Design review: a minibinder against a Streptomyces DUF4259 domain-containing protein

The site on this Streptomyces DUF4259 domain-containing protein poses a mixed chemical problem. It is rich in aspartates, whose negative charges are costly to cover without a partner, yet it also presents tryptophan and valine side chains and stretches of loop backbone. A binder has to reconcile charged, greasy and hydrogen-bonding groups on one surface. All structures and outcomes here are computed predictions, not measurements, and real binding may differ.

Target sequence: MGTWGTGPFDSDLAADFVDELEGLNPQQVIDVLERAFQRVTNSGERVDGGDEAEAVAAGALVASTLPGSPIVIDPDDGPREPLPELPASLRASAKLALDRVLQDGSEMATGWVDSADADQWREEVRQILQALEASADH

Starting binder, 91 residues: SELEKRLAEEVLEYLKKEEKYLEDFIKKNPGTKKARRAKRKLKVVKRIISKLEKLRESKDPKEYVEKNPISGFMLSDGGKKLKRLIELIKQ

In silico complex, binder last:
């Protein structure tokens, strides 16, 4: 099947990505999140849907750590261990990746059987991006 | 059409295998985080199976699909076949 909802953790790929974080040291967690964003940002005209699923999950995790963020991670969806402190550069990488996901060429955007699900998925990605953008960096 | 019937059978076979797998997983792993995820997946799988079985019995498959949207996602083999089936019906 692959998915059971339109949320950032509602696919096998997203769930497996989060599970990979368990047991990693803080720098390893940061590296895994950064690589997920880079696979999307460094894509050509088409983005692999699996890479998108991982980047959206990673983006939601990053967004959830920001003060005042409306992004809340269900304990059943997030890692069992608290995320380490995340560098500001990771937030910047997340913004670029999710902006790329929302552009043309997204495999995930075209993979929904029902267009209402595609619209809902894009809106959920947009909400994560808005949370990432809400804090001033400089 | 015969293509539509074949695709529906293939998708149903895929989904029933997934249903069985998820049911067995939940029984073997009660109270776990992964079992709660599996329950959410199972709910969706059962819903799609039910809609496809009703679709196969429908006198007007195009009208049925228009009134009863079927969730699904293309990245799996079963999801690709489901999407193809719905596209053919809506033609």
């Amino acid at each position: 099947m692959g998915t059971w909802g339109t949320g950032p953790f509602d696919s096998d790929l997203a769930a497996d990505f989060v599970d990979e974080l368990e047991g990693l040291n803080p720098q390893q967690v940061i590296d895994v999140l950064e690589r997920a964003f880079q696979r999307v940002t460094n894509s050509g005209e088409r983005v692999d849907g699996g890479d998108e699923a991982e980047a959206v999950a990673a983006g939601a995790l990053v967004a959830s750590t920001l003060p005042g963020s409306p992004i809340v991670i269900d304990p059943d969806d997030g890692p069992r261990e608290p995320l380490p402190e995340l560098p500001a550069s990771l937030r910047a990488s997340a913004k670029l990746a999710l902006d790329r996901v929302l552009q043309d060429g997204s495999e995930m955007a075209t993979g929904w059987v029902d267009s209402a699900d595609a619209d809902q998925w894009r809106e959920e990605v947009r909400q994560i991006l808005q949370a990432l953008e809400a804090s001033a960096d400089h | 059409s015969e293509l539509e019937k074949r695709l529906a059978e293939e998708v149903l076979e895929y989904l029933k295998k997934e249903e069985k797998y998820l049911e067995d997983f939940i029984k073997k792993n009660p109270g776990t985080k992964k079992a709660r995820r599996a329950k959410r997946k199972l709910k969706v799988v059962k819903r799609i199976i039910s809609k496809l079985e009703k679709l196969r019995e429908s006198k007007d498959p195009k009208e049925y699909v228009e009134k009863n949207p079927i969730s699904g996602f293309m990245l799996s083999d079963g999801g690709k076949k489901l999407k193809r089936l719905i596209e053919l019906i809506k033609q």

In the starting design, the binder's second helix sets Arg36, Arg37, Arg40 and Lys41 against target Asp76, Asp19, Asp77 and Asp12, respectively, and also covers target Trp4. A binder loop around Phe73 runs along target Gly111 to Val113, and the fourth helix rests on that same valine. Each mutant is made from, and compared with, the best design so far, called the incumbent.

Mutant 1. The G79M form of the binder is predicted to grip the target about as tightly as the starting design. Binder Gly79, in the fourth helix, only grazes target Val113, and methionine gains no firmer contact despite its length. Elsewhere, binder Leu75 loses touch with target Gly49. The added hydrophobic bulk appears to find little to cover, and the swap is not kept.

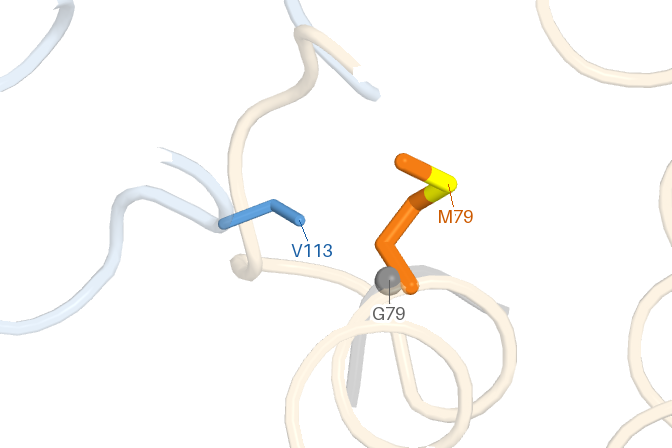
G79M beside target Val113, with the old side chain in gray, the new one in orange and the target in blue. Dashes in these pictures mark polar contacts in a single prediction; the text follows the consensus of the predictions, so the two can differ.

Mutant 2. With L82Y and K83L, binding is expected to fall far below the incumbent's. Both original fourth-helix residues lie against target Val113, and binder Lys83 also hydrogen-bonds to the backbone of target Thr110. The mutant cannot be placed reliably on the target. Leucine cannot supply that side-chain hydrogen bond and tyrosine may crowd the valine, but neither explanation is tested alone. Both swaps are dropped.

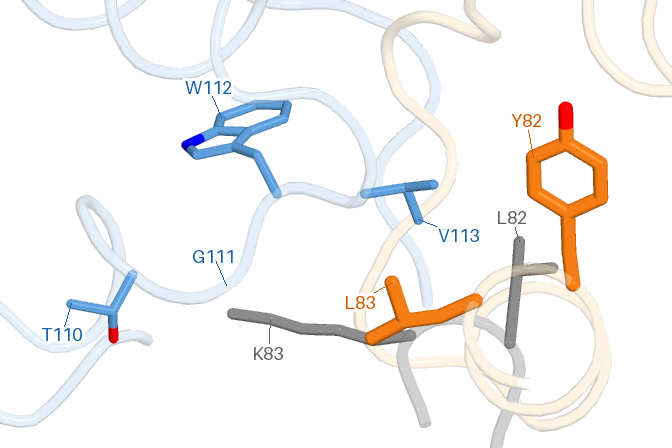
L82Y and K83L with target Thr110, Gly111, Trp112 and Val113.

Mutant 3. Against the incumbent, K33R with L75G likely wins on binding. In the second helix, Arg33 keeps lysine's contact with target Asp76 and its hydrogen bond to the target Gly78 backbone, and adds a bond to the Asp76 backbone. Arginine's branched hydrogen-bond donors plausibly suit this loop, although they come close to the like charge of target Arg80. In the binder loop, Gly75 gives up leucine's packing against target Gly49 and Glu107, and neighboring backbone bonds to target Gly111 and Val113 disappear. Meanwhile, binder Leu15 reaches target Trp4 and binder Arg37 bonds to the target Asp76 backbone. Credit cannot be divided between the swaps, and both enter the new incumbent.

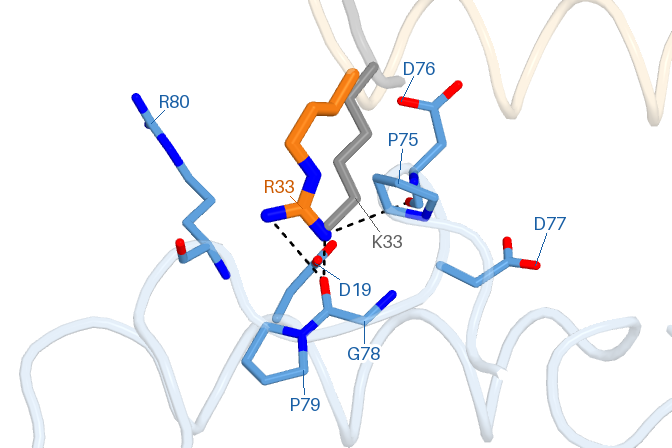
K33R with target Asp19 and the loop from Pro75 to Arg80.

Mutant 4. The thing to know about R37T is that it greatly weakens the predicted interaction. Binder Arg37, in the second helix, forms a salt bridge with target Asp19 and bonds to the target Asp76 backbone. Short, neutral threonine does neither and settles against target Trp4. Binder Arg33 and Arg40 pick up salt bridges to target Asp19 and Asp10 without rescuing the result, which suggests that the placement of the positive charge matters. Arg37 stays.

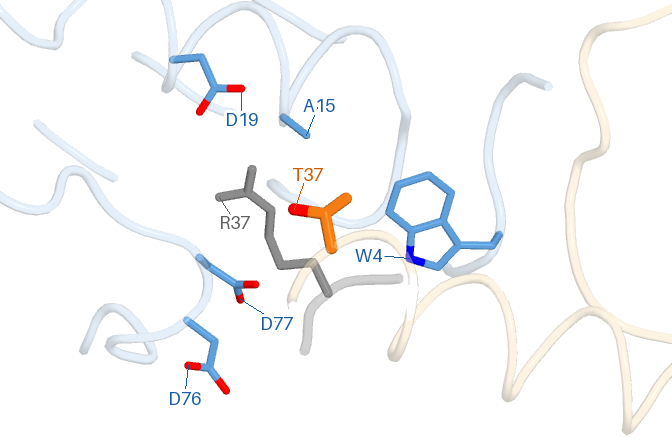
R37T with target Trp4, Ala15, Asp19, Asp76 and Asp77.

Mutant 5. Engineered into the incumbent, I70E and M74W sharply loosen modelled binding. The original loop residues make only glancing contact, Ile70 with target Val113 and Asp114, and Met74 with target Gly2 and Thr3. No trustworthy arrangement emerges for the mutant. Glutamate may be repelled by the nearby aspartate, or tryptophan may be too large for the space. Neither swap is retained.

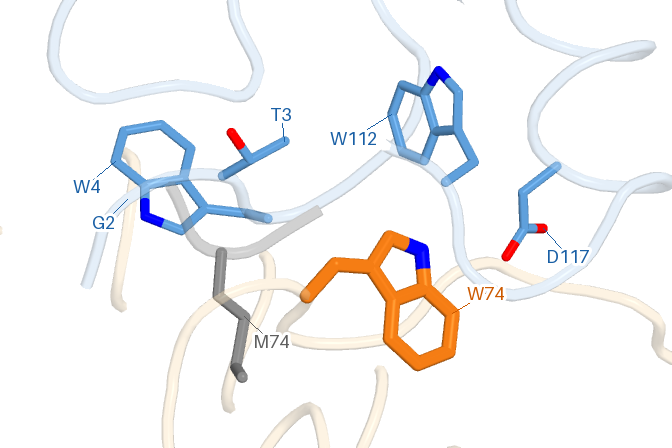
M74W with target Gly2, Thr3, Trp4, Trp112 and Asp117.

Mutant 6. With I86H in place, the binder is predicted to bind worse. In the incumbent, fourth-helix Ile86 just brushes target Val113. Histidine packs against that valine and hydrogen-bonds to its backbone, while binder Lys83 gains contact with target Trp112. These added contacts do not explain the loss, though partly burying a polar ring may carry a cost. Ile86 stays.

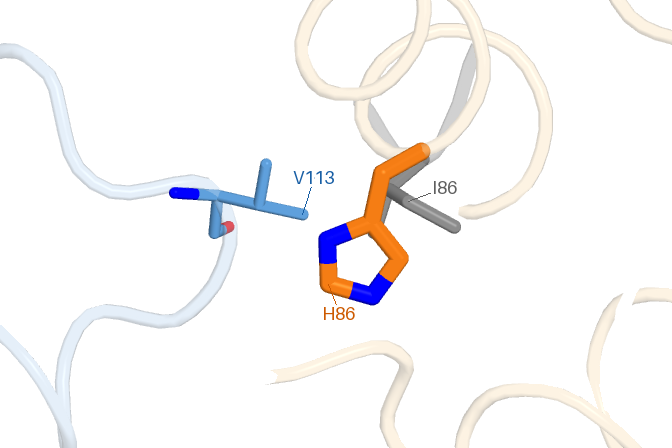
I86H beside target Val113.

Mutant 7. The form carrying R36Y and I86W is expected to grip the target far less tightly. Tyrosine removes the second-helix charge that pairs with target Asp76, and tryptophan puts a large ring where the fourth helix only skims target Val113. The mutant's position on the target is too uncertain to interpret. Lost charge pairing and crowding are both possible causes, and the incumbent stands.

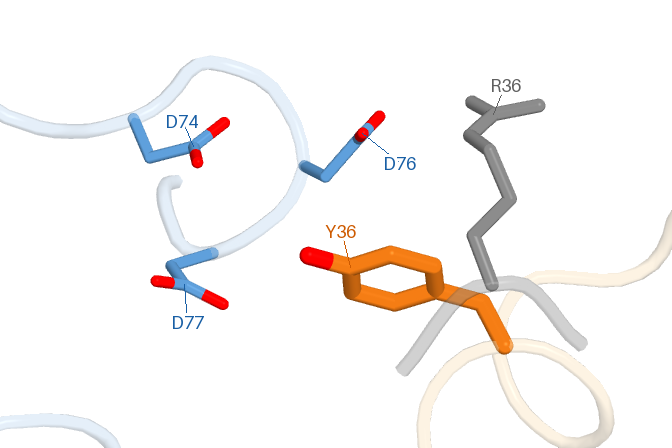
R36Y with target Asp74, Asp76 and Asp77.

Mutant 8. Once L15M and V44Y are introduced, binding is expected to decrease. Binder Leu15, in the first helix, rests on target Trp4, whereas methionine contacts target Met1 instead. In the second helix, tyrosine replaces valine's light touch on Trp4 with packing against both of those target residues. The binder loop regains backbone bonds to target Gly111 and Val113, but binder Val45 leaves target Trp4 and binder Gly72 loses its bond to target Asp117. The pair seems to rearrange the fit without improving it, and is dropped.

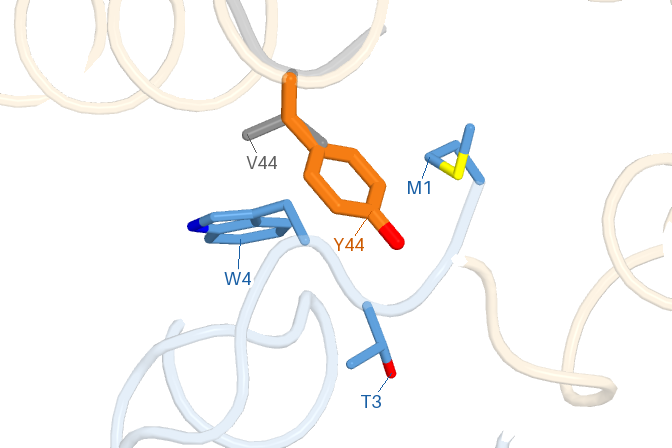
V44Y with target Met1, Thr3 and Trp4.

Mutant 9. Against the incumbent, K41W likely loses on binding. Second-helix Lys41 both lies against target Trp4 and forms a salt bridge with target Asp12. Tryptophan spreads over target Gly2, Thr3 and Trp4 but cannot pair with the acid, and binder Leu15 loses its hold on Trp4. A new salt bridge between binder Lys34 and target Asp16 is not enough to compensate. Lysine probably fits because it combines a greasy stem with a charged tip, and it stays.

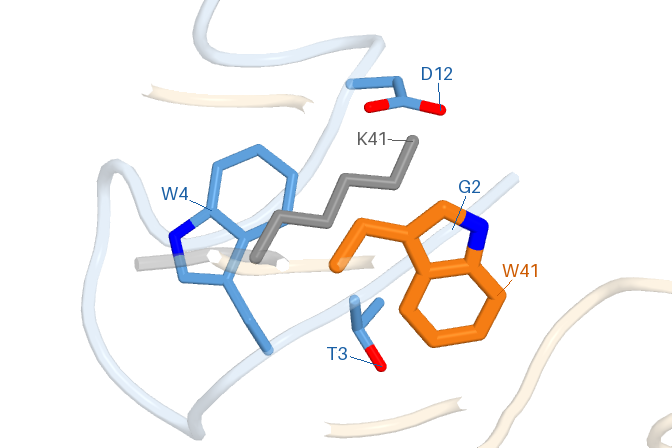
K41W with target Gly2, Thr3, Trp4 and Asp12.

Mutant 10. The main point about F73S with G79Y is that the pair weakens the computed interaction. Loop residue Phe73 sits loosely by target Thr3, Trp4 and Trp112 in the incumbent, and serine's contacts are similarly faint. Binder Tyr79, like glycine, hardly meets target Val113. The clearer change is indirect, as binder Leu15 and Val45 come away from target Trp4. Poorer coverage of that ring may explain the result, and neither swap is kept.

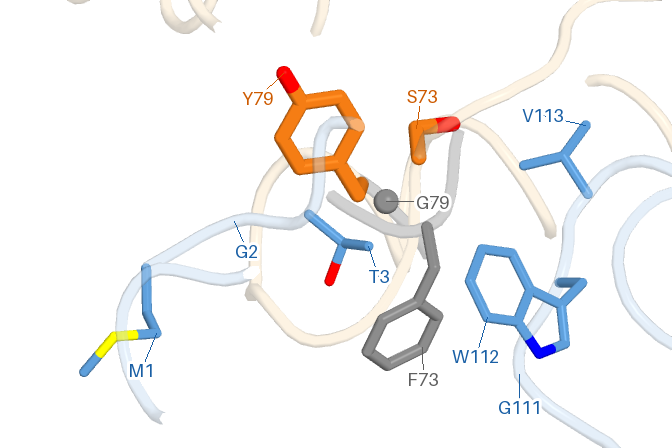
F73S and G79Y with target Met1 to Thr3 and Gly111 to Val113.

Mutant 11. Built into the incumbent, M74S tightens predicted binding. Where methionine only grazes target Gly2 and Thr3, binder Ser74 pairs backbone to backbone with Thr3, packs against target Thr3 and Trp112, and hydrogen-bonds to the target Gly111 backbone. Binder Phe73 now rests on target Val113, although binder Arg37 loses its bond to the target Asp76 backbone. A small polar side chain apparently lets the loop seat more closely. This single swap is carried forward with K33R and L75G.

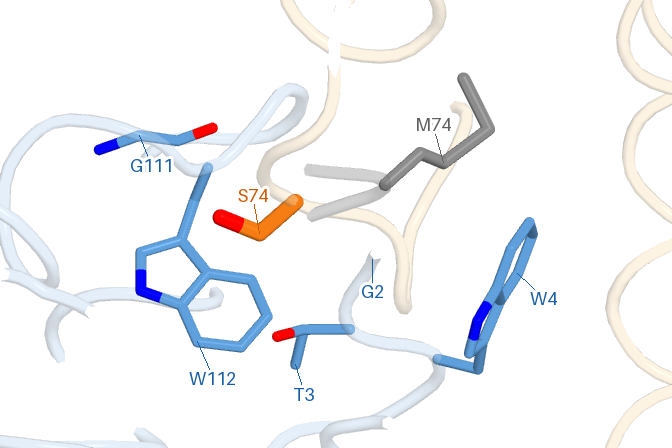
M74S with target Gly2, Thr3, Trp4, Gly111 and Trp112.

Mutant 12. With F73S and K83L in place, the binder is modelled as binding much worse. In the incumbent, loop residue Phe73 packs against target Trp4 and Val113 and shares a backbone bond with the valine, while binder Lys83 ties the fourth helix to target Thr110. The mutant has no dependable bound structure. Loss of the aromatic ring, the lysine's hydrogen bond or both could be responsible, and the incumbent stands.

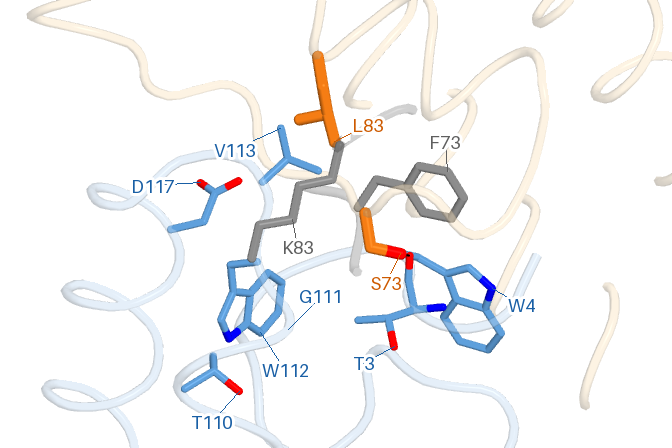
F73S and K83L with target Thr3, Trp4, Thr110 to Val113, and Asp117.

Mutant 13. The form with G72S and K83S is predicted to hold the target far less tightly. Binder Gly72 uses its backbone to bond with target Gly5 and Asp117, and may adopt a loop shape that serine disfavors. At binder position 83, serine is probably too short to reproduce lysine's contacts with target Thr110 and Val113. The complex is too uncertain to check either idea, and both swaps are dropped.

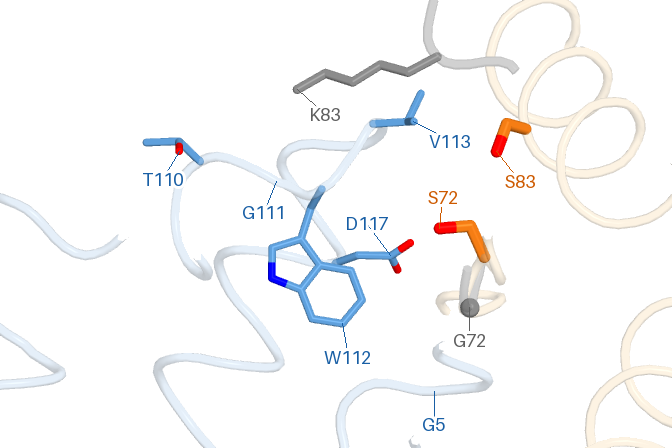
G72S and K83S with target Gly5, Thr110 to Val113, and Asp117.

Mutant 14. Once S71T and S74P enter the binder loop, binding is expected to decline. Binder Thr71 remains marginal near target Asp117, much as serine is. Binder Pro74 keeps backbone bonding to target Thr3 but trades serine's hydrogen bond to target Gly111 for packing. Nearby, binder Gly72 loses its bond to target Gly5, and binder Phe73 releases target Val113. Proline's rigid ring may distort the loop, though its effect is not isolated. The pair is not kept.

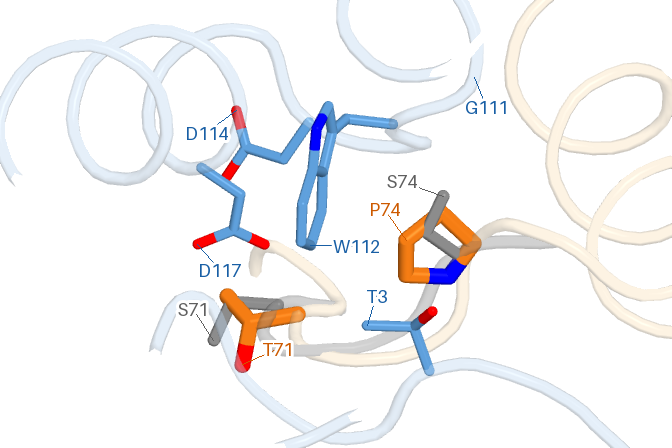
S71T and S74P with target Thr3, Gly111, Trp112, Asp114 and Asp117.

Mutant 15. Against the incumbent, S71T with G79A likely comes out ahead on binding. Loop residue Ser71 only brushes target Asp114 and Asp117, whereas threonine, with its extra methyl group, packs against Asp114. Binder Ala79 still scarcely touches target Val113, but might steady the fourth helix, since alanine favors helices more than glycine does. Binder Ile48 also reaches target Trp4, and binder Ser74 bonds to the target Trp112 backbone. Either swap could contribute, and both join the incumbent.

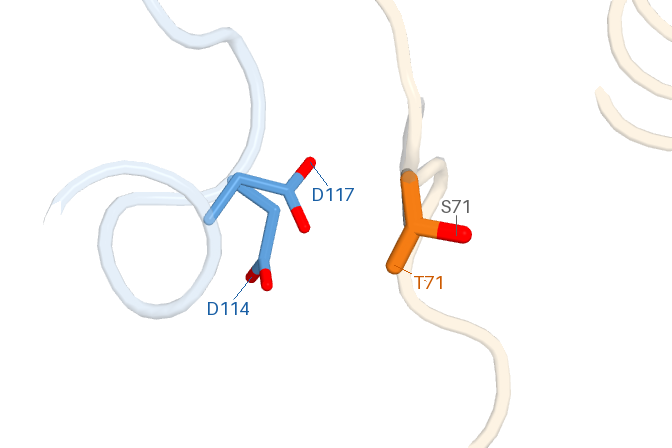
S71T with target Asp114 and Asp117.

Mutant 16. The thing to note about R36E with G75V is that the pair severely weakens the predicted interaction. Binder Glu36 still touches target Asp76, but replaces a salt bridge with a meeting of negative charges. Binder Arg33 loses its bond to the Asp76 backbone, and binder Arg40 its salt bridge to target Asp74. In the binder loop, Val75 gains packing against target Met108, where glycine makes little contact of any kind. Repulsion is a plausible cause, although valine may also disturb the loop. Neither swap is kept.

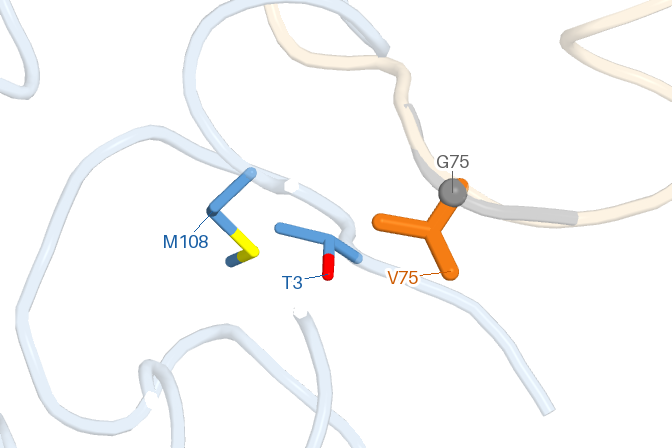
G75V with target Thr3 and Met108.

The best design overall is mutant 15, which carries K33R, S71T, M74S, L75G and G79A. It is predicted to bind far better than the starting design, and its interface is modelled with confidence.

Final binder: SELEKRLAEEVLEYLKKEEKYLEDFIKKNPGTRKARRAKRKLKVVKRIISKLEKLRESKDPKEYVEKNPITGFSGSDGAKKLKRLIELIKQ

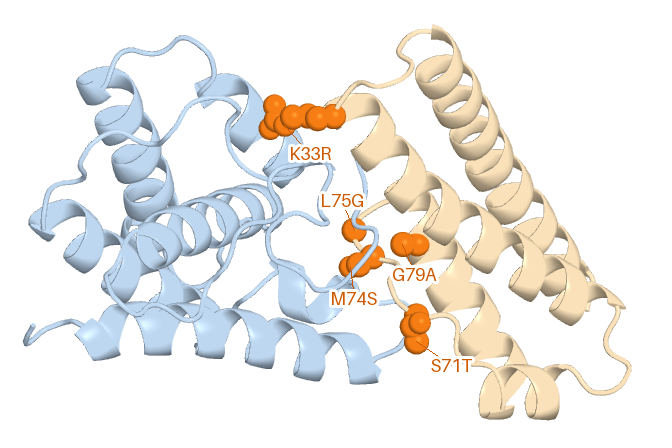
The final complex, with the target in pale blue, the binder in pale orange and the side chains that differ from the start as orange spheres.

For this target, the predictions favor long, positive side chains along the binder's second helix. Binder Arg33 and Arg37 pair with target Asp19, Arg36 with target Asp76, Arg40 with target Asp74 and Asp77, and Lys41 with target Asp12. Every mutant that removes one of these charges fares worse, though only positions 37 and 41 are tested alone. Target Trp4 is favorably covered by binder Leu15, Val44, Val45 and Ile48, together with Lys41 and Phe73, and the mutants that add aromatic bulk there lose ground.

In the binder loop, the predictions favor small residues around Phe73, namely Thr71, Gly72, Ser74 and Gly75, which appear to let the two backbones approach and hydrogen-bond. Ser74 has the cleanest evidence. In the fourth helix, they favor keeping Leu82 and Lys83 against target Val113, with the lysine reaching the target Thr110 backbone, although these positions change only in paired swaps. They argue against histidine at binder position 86 and, less directly, against acids facing the target's aspartates and against tryptophan or proline at binder position 74.